# Editing a nanobody against an Angiostrongylus SCP domain-containing protein

The starting design is a 125-residue nanobody that sits against a largely helical face of an SCP domain-containing protein from Angiostrongylus.

Target: MFRIAMTVFCCALLQSSECNGGFKKPFGCQGSAISDQTRDDVLSFFNFIRARVALGQYREFGLSSASDMNKLRWDCDLEAVAKGSVLDCPERASFSASTNAVNFNYYGPYMAEEVLRSPITASMWKWIGIANAGWPADNVFNGNEALRSFANMISANATAAGCYSATCKDRASSACFFSQPEVQVGTLVYSSGNPCGNAGQCTSPKSGLCENGLCVIAV

Starting design: EVQLVESGGGLVQPGGSLRLSCAASGVTSSFYTMGWFRQAPGKGREFVATHTNDGGIYRTNYADSVKGRFTISRDNAGNSVYLQMNSLRAEDTAVYYCLFEYFDFSNRFTIYTYWGQGTQVTVSS

Here is the predicted structure of the unmutated complex.
Amino acid sequence: MFRIAMTVFCCALLQSSECNGGFKKPFGCQGSAISDQTRDDVLSFFNFIRARVALGQYREFGLSSASDMNKLRWDCDLEAVAKGSVLDCPERASFSASTNAVNFNYYGPYMAEEVLRSPITASMWKWIGIANAGWPADNVFNGNEALRSFANMISANATAAGCYSATCKDRASSACFFSQPEVQVGTLVYSSGNPCGNAGQCTSPKSGLCENGLCVIAV
Amino acid sequence: EVQLVESGGGLVQPGGSLRLSCAASGVTSSFYTMGWFRQAPGKGREFVATHTNDGGIYRTNYADSVKGRFTISRDNAGNSVYLQMNSLRAEDTAVYYCLFEYFDFSNRFTIYTYWGQGTQVTVSS
């Protein structure tokens, strides 16, 4: 029996591409009600999950380590799309204008207290739902809808995400849009192999920097 | 500290039934999954069934290979999960592992994952 517990580090002794002299630099998103703390929490969680996959820390769920996993950046344009998709707290997503991968969640009515405090955070739990279904051993998406949100989160093609959550009295809708297209049945989600670090290398982009098994993308 | 206690494996003839149990203690959370994975010799670990609490909304999920034959349930206190396995087949032979996973909002999105030691299920004539 073992447990895995990780905390998010920023601006400590570890090198981080998002720190500036020990302080977090602003995300610079305009016209949005979500805070930079919320953006950091969400982004850090995505990168936490991606790092766990890359470093082989999900092997008991059938996931191999990854050789091509990138560290996500926040994208304010993706956040704006997410904001549009959750206005008025719809029960179902509408993505008619976007081909980007999206994770969507709705709570209501009569949300638990934890959900009321942060619907987007509660939605992260739902989207990591690997425990709800088994992962295909070849990392090829098999069309199991219980795995779609997780597959979108850990897609090797992903380089950025943006999220928004709206709360409407006793309801909440949350969405995260990713830079890559929706995962398709029969396509590889990520490549098995050694993560970056002393033993691995980032193949694209050619930044040379590695953080927790993730390739850092120059911006 | 979380403790998992599992039981109920054994030898049974094809078409027979078994009931697996798994009890968890030491955790209160509105965000957890309990369930079962299995591993046959020479194969990877395979999803069987889960019972998930998503902020007060309960969901079950089953692998296609067991739908209609297996039923996951929990007791009213929510600390135990059961897998009723009916119409057992030779291909159900495996070590069955209890899973308990929960999300701790108070500890910066920490995910705690626990696996049982496994219980052998053998379907053989």

Numbering runs sequentially along each chain and follows no antibody scheme. Every structure and every effect on binding here is computed, with nothing measured at the bench.

The binder's CDR3 loop lays F103, F109 and I111 against target F45, while F31 in CDR1 joins F103 at target W125. CDR2 reaches target Y107, K126 and N132. The framework takes part too, with binder F37 and W115 resting on target F61. Each mutant is made from the best design so far, called the working design, and compared with it. Edits always refer to the binder.

## T50Y

T50 in CDR2 rests against target N132. With tyrosine in its place, the mutant scores below the starting design.

Y50 only grazes target G129, I130 and A133. Binder T52 loses its hydrogen bond to target N132, and binder F47 loses contact with target N132 and G134. The ring is probably too bulky to fit without disturbing its neighbours.

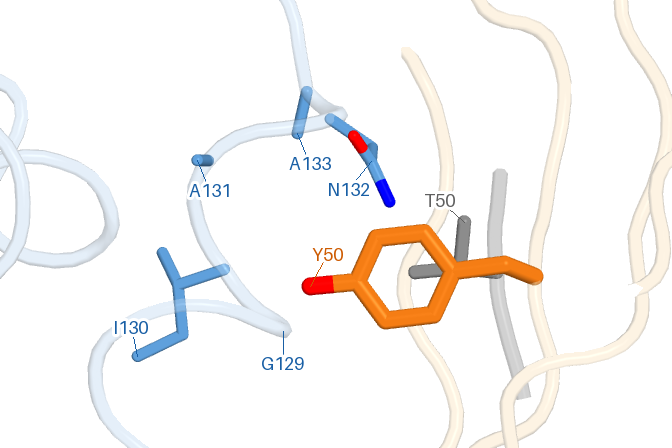
T50Y, with the old side chain in gray, the new one in orange and target residues G129 to A133 in blue. Each close-up shows one of several predicted models, with close polar atoms joined by dashes; the text follows the consensus of the predictions, so the two can differ.

## F103N/I111Y

Both edits fall in CDR3, where F103 touches target F45, T121 and W125, and I111 touches target F45 and I128. The mutant comes out far behind in the prediction.

It cannot be placed reliably on the target, so there are no new contacts to read. A small amide may cover this hydrophobic patch poorly, or the tyrosine may crowd it, but the effects cannot be separated.

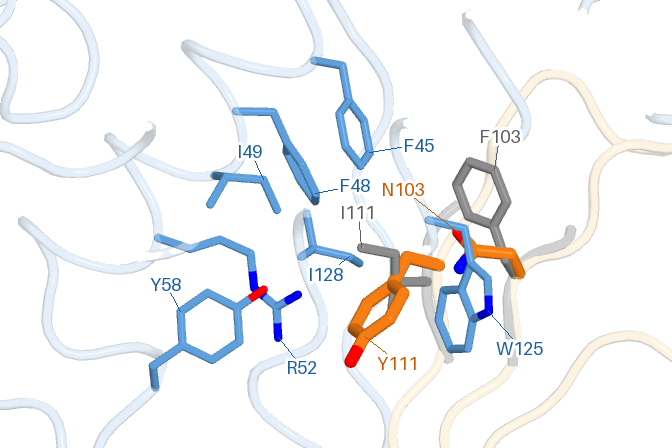
F103N/I111Y laid onto the earlier design's pose, near target F45, F48, W125 and I128.

## F103I/Y114R

Isoleucine replaces the F103 ring that lies against target F45, T121 and W125, and arginine replaces Y114, a CDR3 residue touching target R3. The modelled interface improves, and this mutant becomes the working design.

I103 keeps only target W125, and R114 has no stable partner. Elsewhere, binder R108 gains a salt bridge to target D40 and binder F47 reaches target A131, while binder Y112 leaves target A5 and binder T52 loses its hydrogen bond. The salt bridge may help, though neither edit can be credited alone.

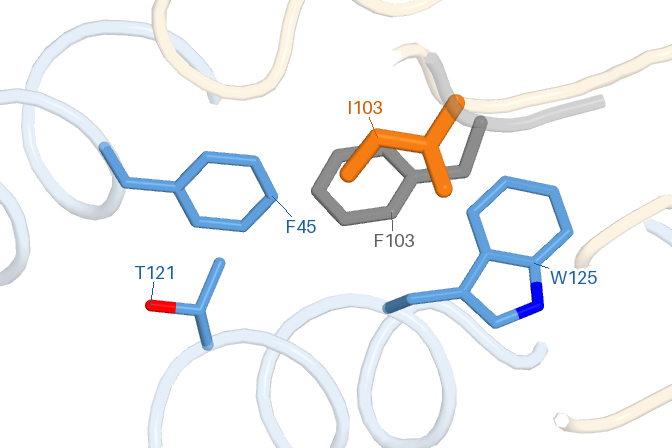
F103I beside target F45, T121 and W125.

## Y32F/F109P

Y32 in CDR1 just brushes target W125, while F109 in CDR3 sits on target D41, F45 and T121. Predicted affinity is higher with the pair, and both edits are carried forward.

The new residues have the same partners as the old. Binder T52 regains its hydrogen bond to target N132, although binder W115 loses its bond to target E60 and binder R108 nears the like charge of target K24. Proline restricts the backbone and may hold CDR3 in a suitable shape, but Y32F could also contribute.

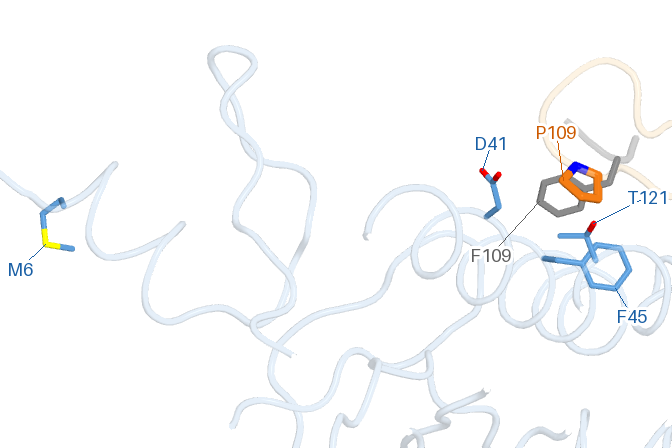
F109P with target D41, F45 and T121.

## N53S

N53 in CDR2 makes only glancing contact with target W125. Shortening it to serine leaves the prediction about level, so the working design keeps asparagine.

S53 forms a backbone hydrogen bond to target W125. Such a bond needs no particular side chain, which may be why these small polar residues fare alike.

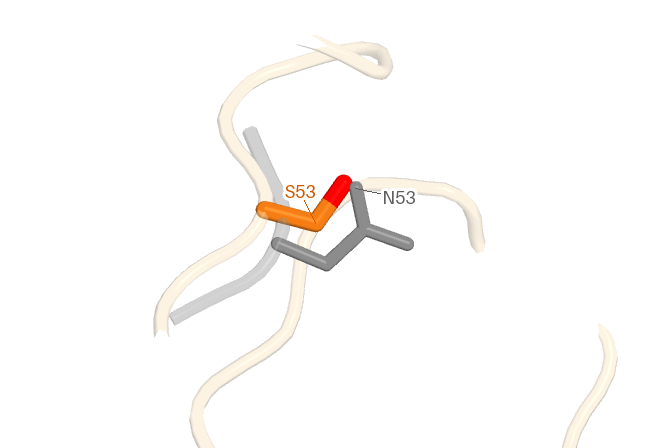
N53S, with no target residue close enough to be drawn.

## R108F

R108 in CDR3 forms salt bridges with target D40 and D41, touches and hydrogen-bonds to target S44, and lies near the positive target K24. The phenylalanine mutant scores about the same as the working design and is not kept.

F108 settles on target D41, F45 and T121, while binder P109 shifts toward target S44 and F48. New hydrophobic packing and relief from charge repulsion plausibly offset the lost salt bridges.

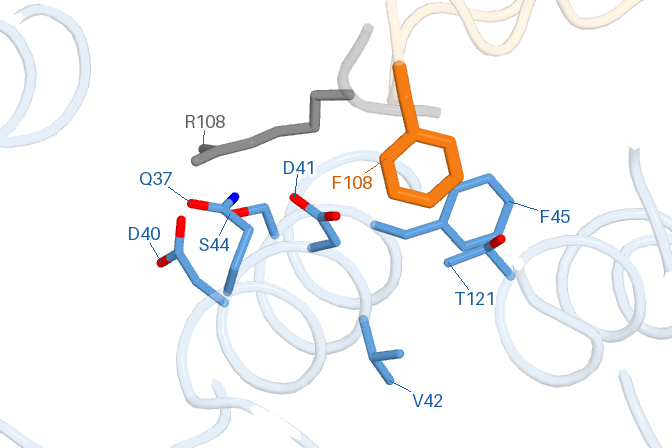
R108F among target D40, D41, S44, F45 and T121.

## T50N/L99D

T50 now hydrogen-bonds to target N132 and the backbone of target A131. L99, at the base of CDR3, lies against target F61 and A131. With both replaced, the modelled interface deteriorates sharply.

N50 hardly reaches target A131, D99 finds no lasting partner, and binder T52 loses its bond to target N132. Placing a charge beside a hydrophobic surface is likely costly, and so is disrupting those hydrogen bonds.

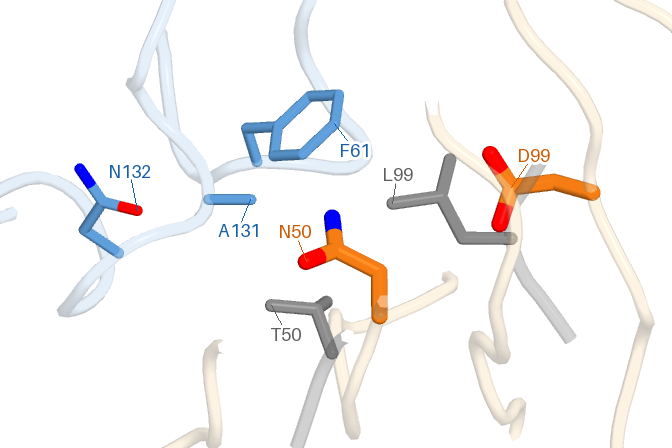
T50N/L99D near target F61, A131 and N132.

## T113S

T113 in CDR3 hydrogen-bonds to target R52 and touches target F61. Removing its methyl group leaves predicted affinity essentially unchanged, and threonine stays.

S113 still meets target F61 but drops the hydrogen bond, and binder R108 loses its salt bridge to target D41. Neither polar contact seems decisive.

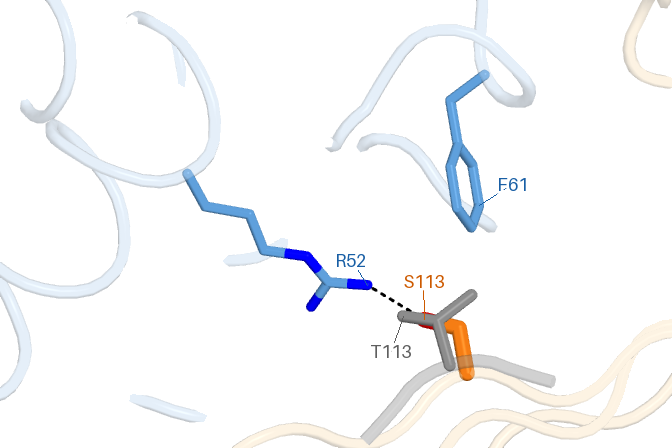
T113S beside target R52 and F61.

## L99Q/I103Q

Glutamine replaces both L99, which touches target F61 and A131, and I103, which now touches target F45 and W125. This mutant scores far below the working design.

No dependable binding pose emerges. Both amides would face largely nonpolar surfaces, probably giving up water with little in return, though either edit might account for most of the loss.

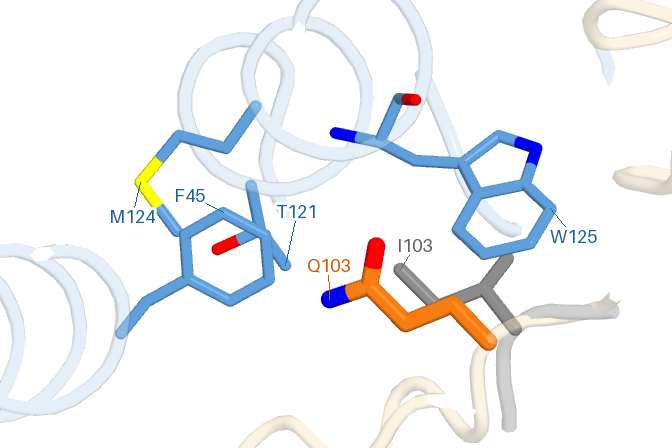
I103Q with target F45, T121, M124 and W125.

## G55E/R108L

G55 in CDR2 skims target A112, and R108 engages target D40, D41 and S44. Predicted affinity is much lower for the double mutant.

E55 lies against target A112 and V115, while L108 keeps only a faint contact with target S44. Binder N61 also loses its hydrogen bond to target N132. Leucine seems to give up the salt bridges without the packing that phenylalanine supplied, and replacing glycine may separately strain CDR2.

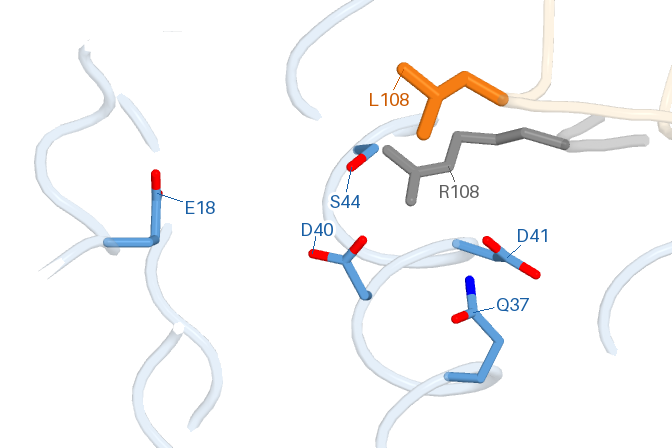
R108L near target D40, D41 and S44.

## T52S/G55V

Within CDR2, T52 hydrogen-bonds to target N132 and G55 lightly touches target A112. Together, these edits put the mutant far behind in the prediction.

S52 preserves the bond and V55 rests on target A112, so the local contacts do not explain the drop. Further away, binder N61 loses its bond to target N132 and binder F105 leaves target E114. Both mutants that replace G55 fare badly, suggesting that the loop needs glycine's flexibility, but neither isolates it.

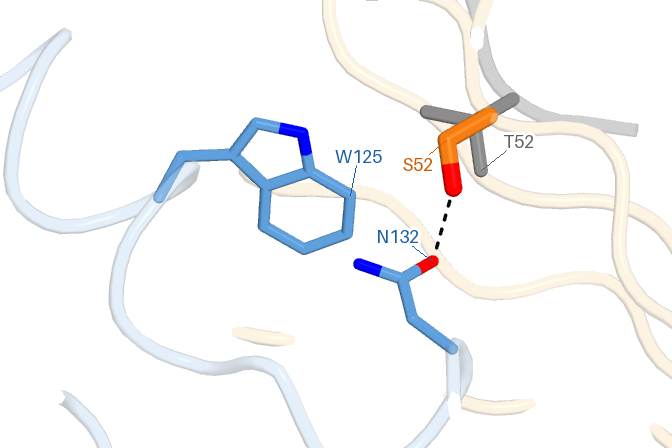
T52S beside target W125 and N132.

## D54R/R108T

This mutant reverses the charge of D54, a CDR2 residue touching target Y107, and removes the arginine that pairs with target D40 and D41. It scores far below the working design.

Its position on the target is too uncertain to assign contacts. R54 might be repelled by nearby target K126, and threonine is probably too short to replace arginine's interactions.

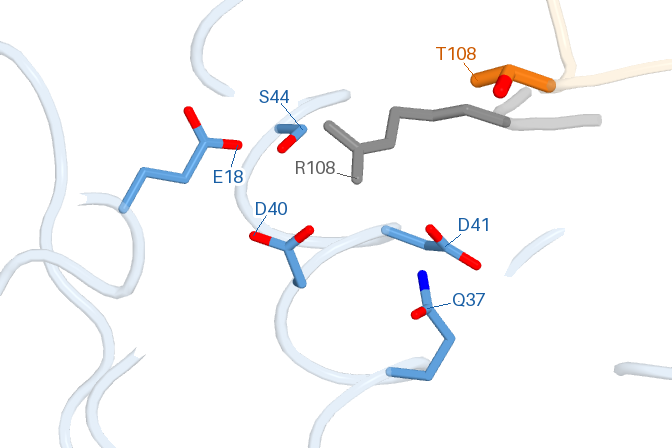
R108T laid onto the earlier design's pose, near target D40, D41 and S44.

## F31Y/T50L

F31 in CDR1 contacts target E114, V115 and W125, and T50 hydrogen-bonds to target A131 and N132. The modelled interface deteriorates greatly.

Y31 retains its partners, adds target A122 and bonds to the backbone of target V115. L50 touches target N132 and A133, but its side chain cannot hydrogen-bond, and binder T52 and N61 also lose their bonds to target N132. That makes T50L the likelier cause, although it is not tested alone.

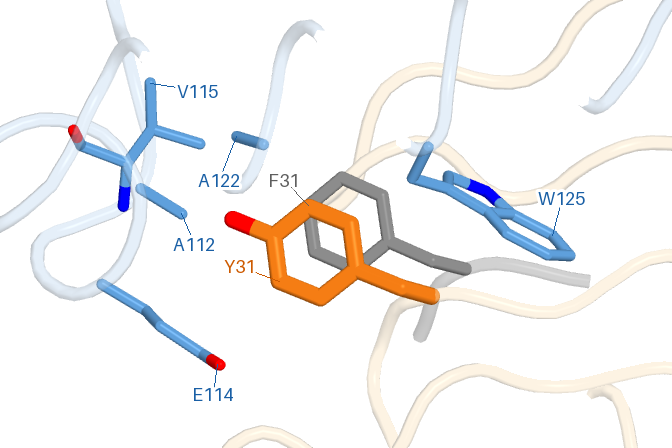
F31Y among target E114, V115, A122 and W125.

## F31M

Here F31 changes alone, with methionine replacing the ring that meets target E114, V115 and W125. Predicted affinity is lower.

M31 touches target A122 and W125 but leaves E114 and V115. Hydrogen bonds from binder T50 to target A131 and from binder N61 to target N132 also disappear. A flexible chain probably fills this site less well than a flat, rigid ring.

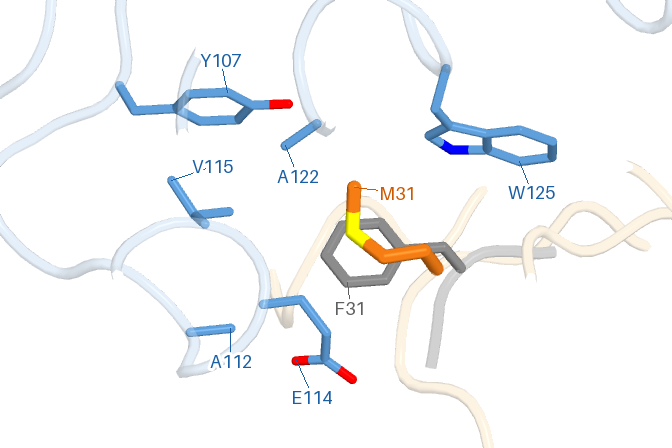
F31M with target E114, V115, A122 and W125.

## P109N

P109 sits against target D41, F45 and T121. With asparagine there, the mutant comes out far behind in the prediction.

N109 keeps target F45 and T121 but loses D41. Binder R108 stops packing against target S44, and binder N61 loses its bond to target N132. This single edit suggests that the position benefits from proline's rigidity, its nonpolar ring, or both.

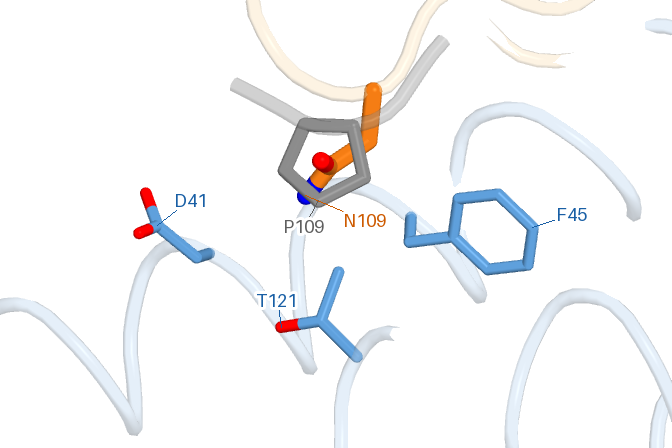
P109N beside target D41, F45 and T121.

## I103F

I103 touches target F45 and W125, and this edit restores the original phenylalanine. The mutant scores above the working design and takes its place.

F103 adds target T121. Around it, binder I111 reaches target I128, binder D54 meets target W125, and binder N53 makes a backbone hydrogen bond to the same tryptophan. The aromatic ring appears to fill this patch better than isoleucine. The earlier gain from F103I/Y114R may therefore have come from Y114R, though the surrounding sequence has since changed.

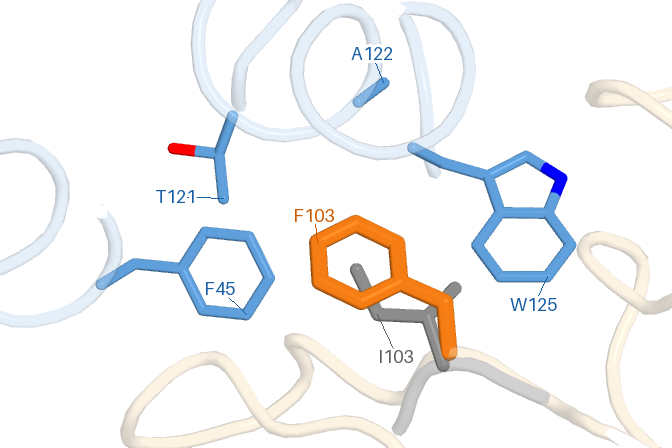
I103F among target F45, T121, A122 and W125.

## E101Y/P109F

E101 in CDR3 lies against target W125, and P109 against target D41, F45 and T121. With aromatic residues at both positions, predicted affinity is far lower, and the working design stands.

Y101 hydrogen-bonds to target Y58 and touches target F61, W125 and A131, while F109 moves to target S44 and F48. Binder T33, R45 and F47 lose contact with target W125, E60 and A131, respectively. The added bulk, or the loss of proline, may shift the binder enough to outweigh the new contacts.

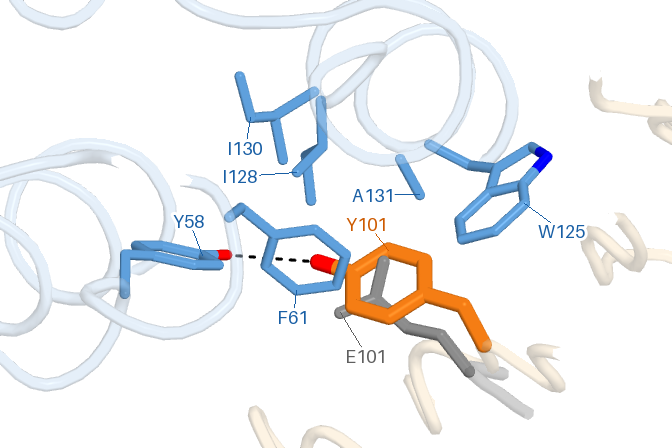
E101Y near target Y58, F61, W125 and A131.

## The final design: Y32F/F109P/Y114R

The best design overall is the one produced by I103F, which leaves Y32F, F109P and Y114R as the differences from the start. It comes out far ahead of the starting design in the prediction, and its interface is modelled with confidence.

Final design: EVQLVESGGGLVQPGGSLRLSCAASGVTSSFFTMGWFRQAPGKGREFVATHTNDGGIYRTNYADSVKGRFTISRDNAGNSVYLQMNSLRAEDTAVYYCLFEYFDFSNRPTIYTRWGQGTQVTVSS

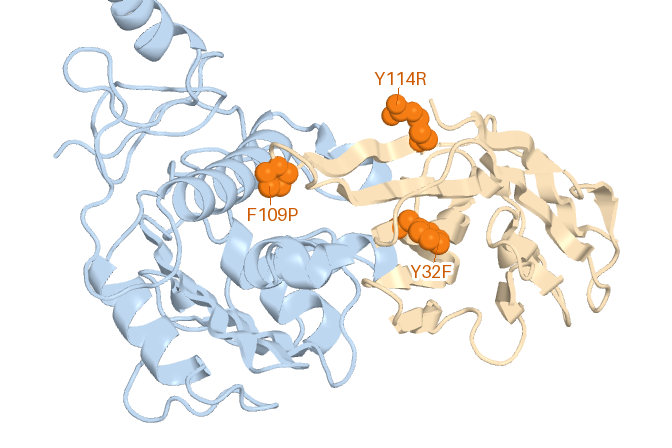
The final complex, with the target in pale blue, the binder in pale orange and the Y32F, F109P and Y114R side chains as orange spheres.

## What this target wants from a binder

The predictions favor hydrophobic cover over target F45, T121 and W125. Phenylalanine does better than methionine at binder position 31 and better than isoleucine at 103, with I111 packing alongside. Proline does far better than asparagine at 109. Binder F37, L99 and W115 provide a further nonpolar surface for target F61.

Around target A131 and N132, the predictions favor small hydrogen-bonding side chains, as in binder T50 and T52. Glycine is the safest choice at 55, though that evidence comes from paired edits. Position 108 accepts either arginine facing the target's acidic residues or phenylalanine packing nearby, and positions 53 and 113 tolerate serine.

The changes to avoid, on this computed evidence, are larger residues at binder position 50 and polar or charged ones at 99, 103 and 109. Extra contacts at an edited residue are a poor guide by themselves, because several mutants gain them, lose others across the interface and fall behind in the prediction.